An aspartate between two serines marks one loop of the binding site on the target, a SnoaL-like domain-containing protein from Sphingomonadaceae. The binder was a nanobody, and each chain is numbered sequentially rather than by an antibody scheme. All structures and outcomes came from a predictive model, and none was measured in the laboratory.

Target: MKSLSEIVSSFMGTFNVGDYEAMLEFISDTAVYIDPNGIEHKGRAAVGEALAPGFAVSDSKSHYEVTATMIDEDQSMGLVTWTLLITAPDETQSSIDGLDILHVRDGKIILKDAFCKANEIAVRQVA

Starting nanobody: QVQLVESGGGLVQAGGSLRLSCAASGRPISKYAVGWFRQAQGKEREFVATINGVGDSTYYTNSVKGRFTISRDDATNTVYLQMNSLKPEDTAIYYCAATDPGFPWLLISQGLYYYWGQGTQVTVSS

Backbone model:
Amino acid sequence: MKSLSEIVSSFMGTFNVGDYEAMLEFISDTAVYIDPNGIEHKGRAAVGEALAPGFAVSDSKSHYEVTATMIDEDQSMGLVTWTLLITAPDETQSSIDGLDILHVRDGKIILKDAFCKANEIAVRQVA
Amino acid sequence: QVQLVESGGGLVQAGGSLRLSCAASGRPISKYAVGWFRQAQGKEREFVATINGVGDSTYYTNSVKGRFTISRDDATNTVYLQMNSLKPEDTAIYYCAATDPGFPWLLISQGLYYYWGQGTQVTVSS
Repeated sequence: MKSLSEIVSSFMGTFNVGDYEAMLEFISDTAVYIDPNGIEHKGRAAVGEALAPGFAVSDSKSHYEVTATMIDEDQSMGLVTWTLLITAPDETQSSIDGLDILHVRDGKIILKDAFCKANEIAVRQVA
Repeated sequence: QVQLVESGGGLVQAGGSLRLSCAASGRPISKYAVGWFRQAQGKEREFVATINGVGDSTYYTNSVKGRFTISRDDATNTVYLQMNSLKPEDTAIYYCAATDPGFPWLLISQGLYYYWGQGTQVTVSS
């Protein structure tokens, strides 16, 4: 049985190797993904569709450099900070800093709560 | 390599509609994510809308949501921007651009787009 740390690192690693099916194996049937725009994707099918673009064939190269991992065994969660590096076909490089808060149950992701830094912060009015 | 050509710009009165076209050649447009960006005189170019190459998901900047619709027709290798309820502040040069499929939160960044059209002028009179 994989440790929480191994589950978190292996899941994040699927985005670098581009293994969509391996990524899906980590996703619970009832998982929720909250993307950096704050949109919720509920259920394994919706989560898979929302994450699929990160696994598409690409003319660019991308790499997640994990910069920190924090594990809370009591809450069954991991916090992973990262820098996404993107190299365009003309070799121009871009980066985005972000983090994921991952909740795990029975060896599967039940919540992926994603955040990214942005050049401008949008404020939303609460109803 | 894909080449992009915009068309459909012009002069229209406020409240009117225009449909912009982004015709692609060289490669199937379905391979890419396509975005529309606009630049008003004296302003920075800004994101308008994007359609992903995977799953046909779309995303819009807040000021155009509900008024603009992006769509793709693979048979004609063309992406469209249907612009309804036009306002004077929509006046700009509109550019289409293409990049790899990606997450919506990446596709708002013009710096990630590799292929750009020449632009088409949209002018909305009051």

That aspartate, target D59, initially formed a salt bridge with binder K31, while CDR3 supplied most other contacts. Each candidate was made from, and compared with, the best design so far, called the parent. All changes were in the binder.

The first candidate, P101->N, replaced a CDR3 proline resting on target A56. It ranked better and became the parent. The asparagine only grazed target S58 and S60, but the backbones of binder G102 and target G54 now hydrogen-bonded, and binder Y32 bonded to target D59. Although binder D100 lost its bonds to target S60, removing the rigid proline may have let the loop settle.

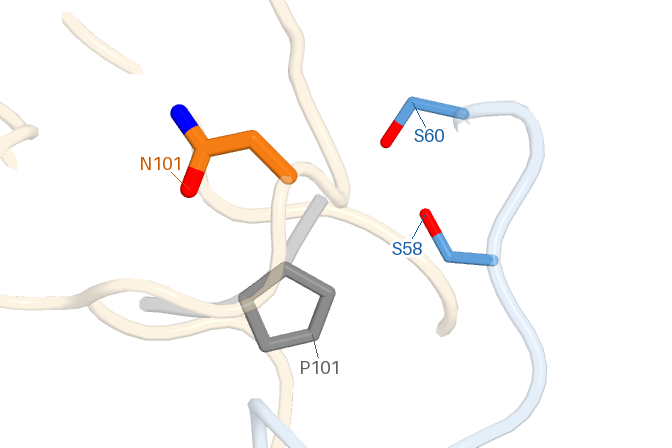
P101->N near target S58 and S60, with the old binder laid onto the new pose, the old side chain gray, the new orange and target residues blue. Throughout, dashed lines are the polar contacts of just the one model drawn; the text follows the consensus of the predictions, so the two can differ.

F103->I altered a CDR3 ring that now lay against target S62, Y64, L84 and I86. The calculation strongly disfavored it. Isoleucine retained only L84, suggesting that this parent needed the ring's reach.

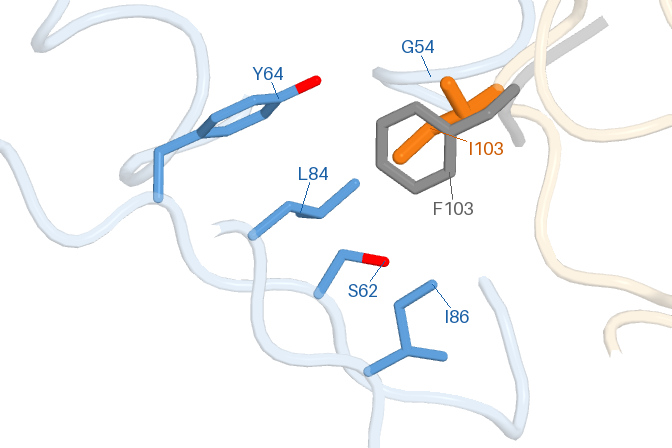
F103->I with target G54, S62, Y64, L84 and I86.

R27->I/N101->F/F103->Y/Y114->W changed that ring and its neighbor, along with a CDR1 arginine paired with target D59 and a CDR3 tyrosine touching target S60, A88 and P89. The candidate ranked worse. F101 reached target I86 and W114 kept the tyrosine's packing, but the salt bridge and the hydrogen bond to S60 disappeared, perhaps outweighing the added nonpolar contact.

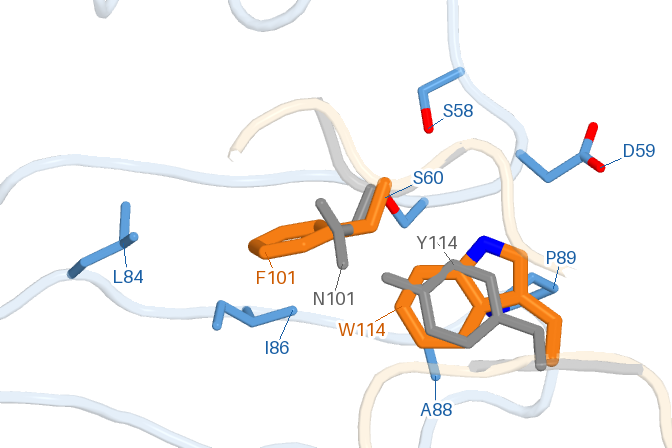
Y114->W and N101->F with target S58, D59, S60, L84, I86, A88 and P89.

In CDR1, Y32->H replaced a hydrogen-bond partner of target D59. This was predicted to be harmful. Histidine scarcely met the aspartate, probably being too short to preserve the bond.

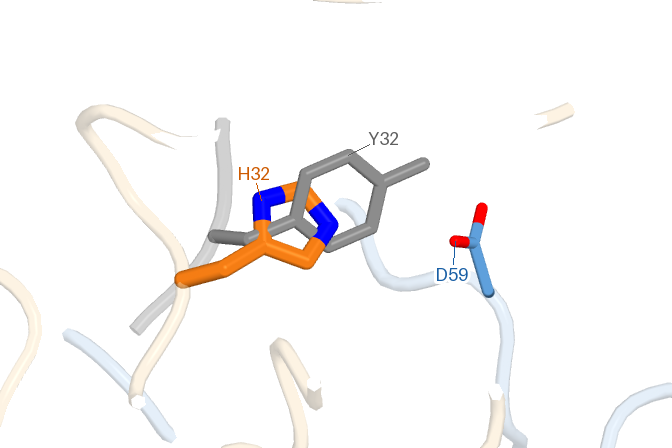
Y32->H beside target D59.

Y114->S removed the ring that packed on target S60, A88 and P89 and hydrogen-bonded to S60. By the model, the candidate was much less likely to bind. No reliable pose emerged, although the parent may have depended on the ring to steady this arrangement.

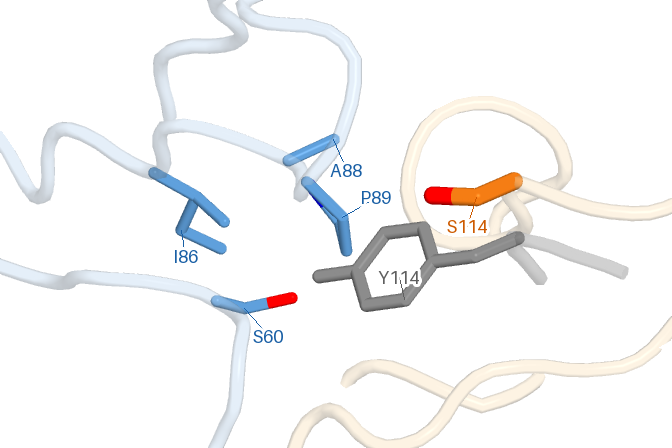
Y114->S with target S60, I86, A88 and P89.

Y32->I/D100->E/P104->A/W105->L came next. Binder Y32 and D100 had engaged the target's aspartate loop, P104 had touched target P53, and W105 had lain against target D35, P36, L84 and C116. The set was predicted to destabilize the complex greatly, and the binder could not be placed with confidence. Shrinking the tryptophan was one plausible cause among several.

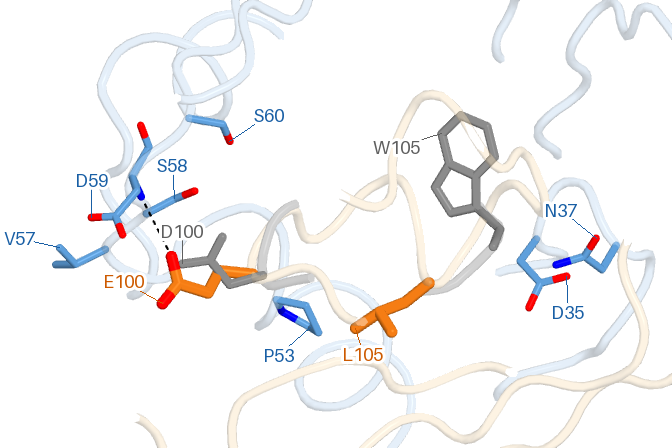
W105->L and D100->E with target D35, N37, P53 and V57 through S60.

D100->Y/G102->N/F103->S/Y114->N replaced CDR3 residues that hydrogen-bonded to target S58, G54 and S60, together with the ring against target Y64 and L84. It ranked far worse. With the pose uncertain, the loss of both original aromatic side chains was only a possible explanation.

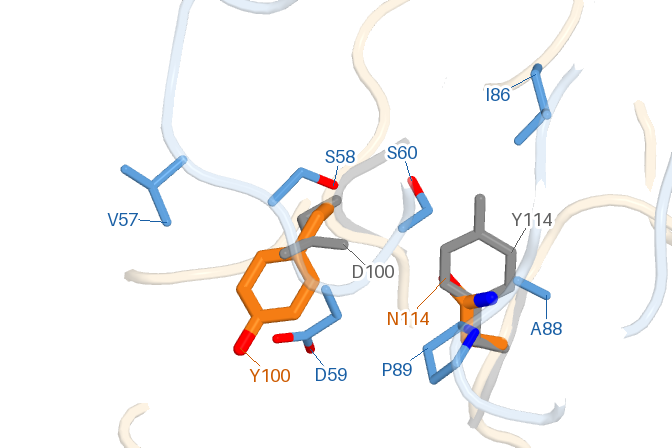
D100->Y and Y114->N, laid onto the parent's pose, with target V57 through S60, I86, A88 and P89.

L106->V shortened a CDR3 side chain touching target I96. The calculation disfavored it. Valine still packed on I96, so the contacts did not explain the result.

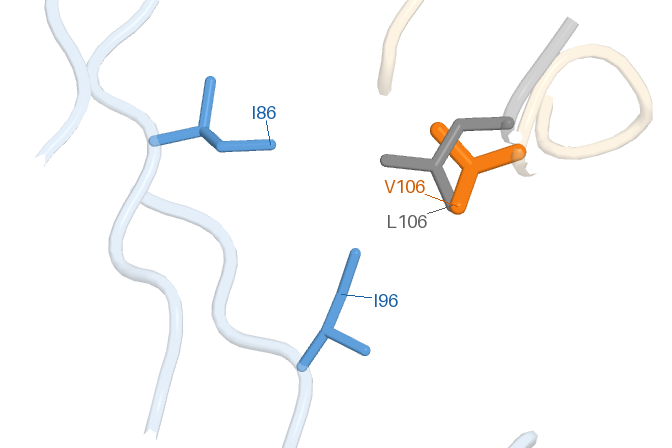
L106->V with target I86 and I96.

In D100->G/N101->L/G102->Y/Y114->D, the original residues had met target S58 through S60, G54, A88 and P89. The combination was predicted to be very harmful. It yielded no dependable pose, and no individual change could be blamed.

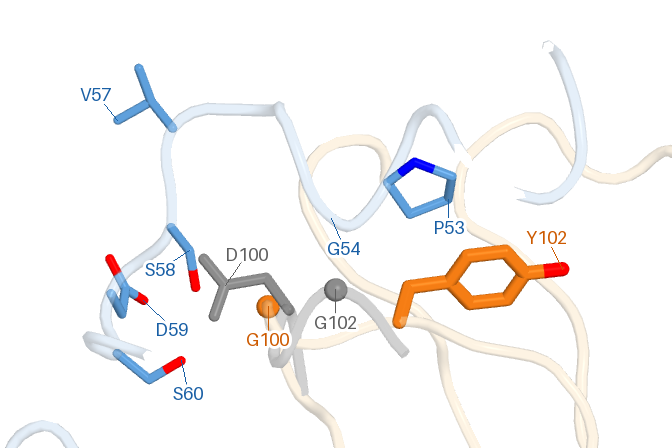
D100->G and G102->Y, laid onto the parent's pose, with target P53, G54 and V57 through S60.

A33->S/D100->A/G102->F/F103->I combined a CDR1 position lacking steady contact with CDR3 changes. Binder D100 had bonded to target S58 while lying near the like-charged D59, G102 had bonded to target G54, and F103 had packed around target L84. This candidate ranked better and became the parent. A100 kept the backbone bond to S58 and packed on target D59 and P89, F102 covered target P53 and S58, and N101 gained a hydrogen bond to target S62. Relief of charge repulsion and the new ring may have offset the slight contacts of I103, a change disfavored alone, but none could be credited separately.

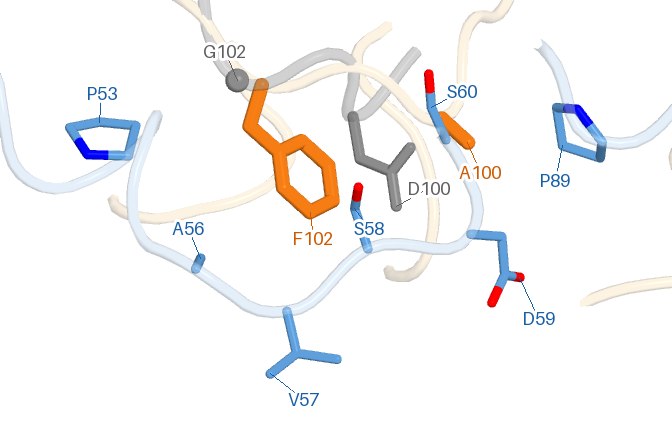
D100->A and G102->F with target P53, A56 through S60, and P89.

Y114->D then replaced a tyrosine that still packed on target A88 and P89 but no longer bonded to S60. The change was favored by the calculation and carried forward. Aspartate only brushed A88 and P89, while binder N101 gained packing on target S60. The rearranged loop may have made the ring dispensable, unlike in the earlier serine candidate, though the contacts did not fully explain the gain.

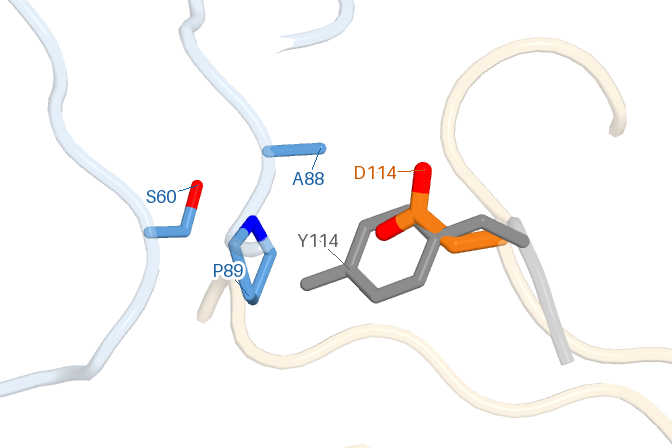
Y114->D with target S60, A88 and P89.

F102->Y/L106->F/G111->L/Y115->D changed CDR3 residues lying on target P53 and S58, on I86, on nothing steadily, and lightly on P89, respectively. Predicted binding became much less likely. The model found no convincing pose, leaving crowding by the larger side chains as a conjecture.

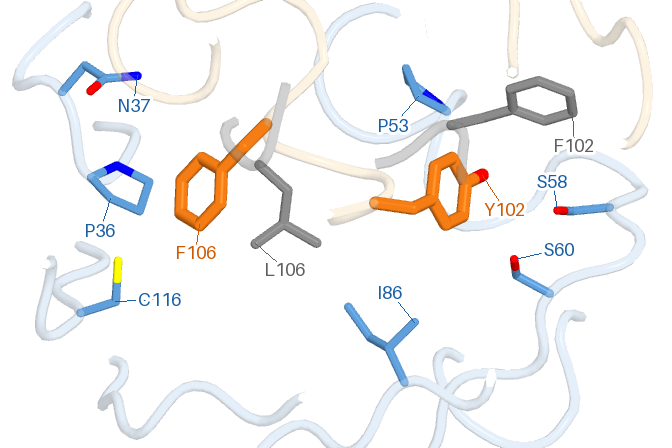
L106->F and F102->Y with target P36, N37, P53, S58, S60, I86 and C116.

On its own, F102->V took away the ring covering target P53 and S58. It ranked far worse. Valine reached only S58, and binder N101 lost its hydrogen bonds to target S60 and S62. The phenylalanine therefore seemed both to cover the proline and to position its neighbor.

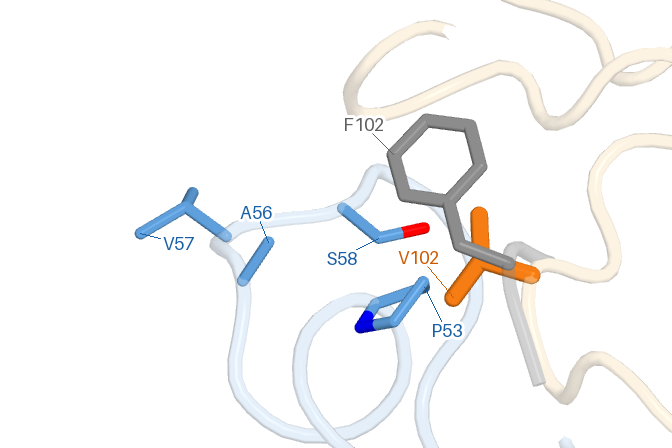
F102->V with target P53, A56, V57 and S58.

I103->S replaced a side chain in only faint contact with target G54, S62, Y64 and L84. The model predicted a marked destabilization and gave no trustworthy pose. Even loosely packed, a nonpolar residue may have shielded this patch or shaped the loop as serine could not.

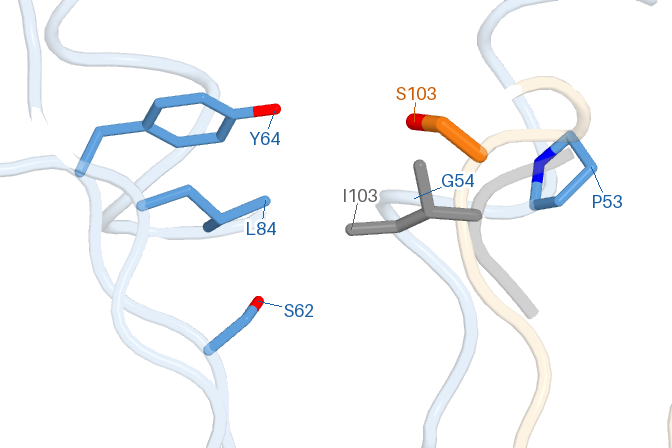
I103->S with target P53, G54, S62, Y64 and L84.

Before K31->R/N101->L/I108->A/L112->F, the lysine had grazed target D59, the asparagine had bonded to target S60 and S62, and the others had packed on target N37 and I86. The candidate was strongly disfavored. L101 touched I86 and F112 extended to target S94 and I96, but R31 and A108 made no steady contact. The added packing probably failed to repay the lost hydrogen bonds, which leucine's side chain cannot form.

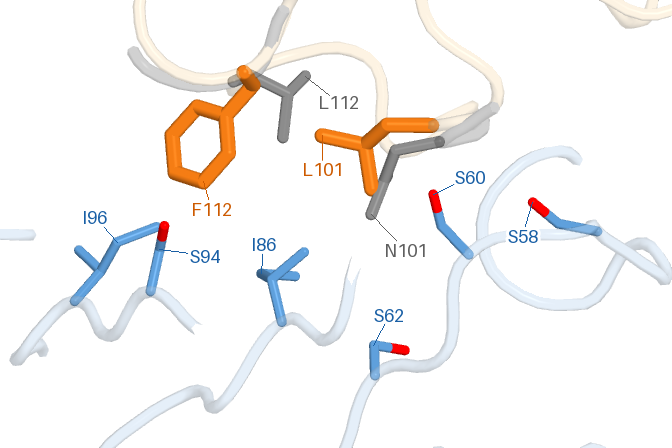
N101->L and L112->F with target S58, S60, S62, I86, S94 and I96.

F102->Y/I108->Y/D114->L/Y115->N altered residues packed on target P53, S58 and N37, along with the light contacts at A88 and P89. It ranked much worse. Y102 kept the ring's contacts and added target A56, whereas Y108 scarcely touched N37, and binder Y59 and N101 lost packing on target I39 and S60. These losses may have mattered more than the added hydroxyl at 102.

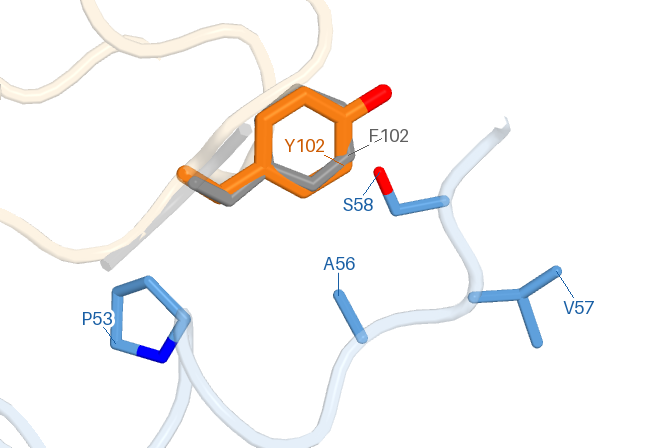
F102->Y with target P53, A56, V57 and S58.

N52->V/A100->Q/F102->I/P104->Y changed the residue bonded through its backbone to target S58 and three others around target P53, including N52 in CDR2. The set was predicted to be very harmful. Its pose was unresolved, but the result was consistent with the earlier cost of removing the ring at 102.

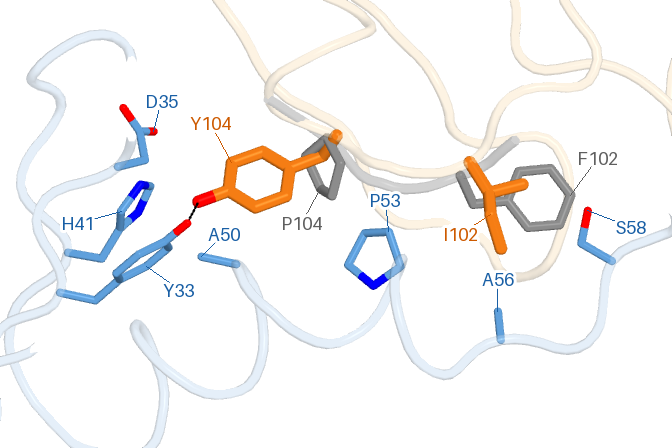
P104->Y and F102->I with target Y33, D35, H41, A50, P53, A56 and S58.

The best design overall carried A33->S/D100->A/P101->N/G102->F/F103->I/Y114->D. It ranked far better than the starting nanobody and had a confidently predicted interface.

Final nanobody: QVQLVESGGGLVQAGGSLRLSCAASGRPISKYSVGWFRQAQGKEREFVATINGVGDSTYYTNSVKGRFTISRDDATNTVYLQMNSLKPEDTAIYYCAATANFIPWLLISQGLYDYWGQGTQVTVSS

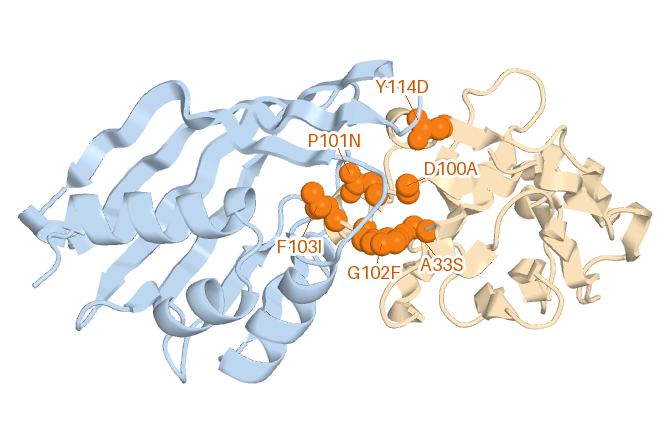
The final complex, with the target pale blue, the binder pale orange and side chains differing from the start as orange spheres.

The predictions favored an interface carried by CDR3, with a small, uncharged residue at binder position 100 beside target D59, asparagine at 101 bonding to target S60 and S62, phenylalanine at 102 over target P53, and a nonpolar side chain at 103. Binder W105 spanned target P36, W82, L84, I96 and C116, while R27 paired with D59, although neither was changed alone. Leucine was preferred to valine at 106, and position 114 accepted aspartate once the loop had been remodelled. The calculations argued against shrinking the ring at 102, placing serine at 103, or exchanging polar bonds to the aspartate loop for hydrophobic bulk.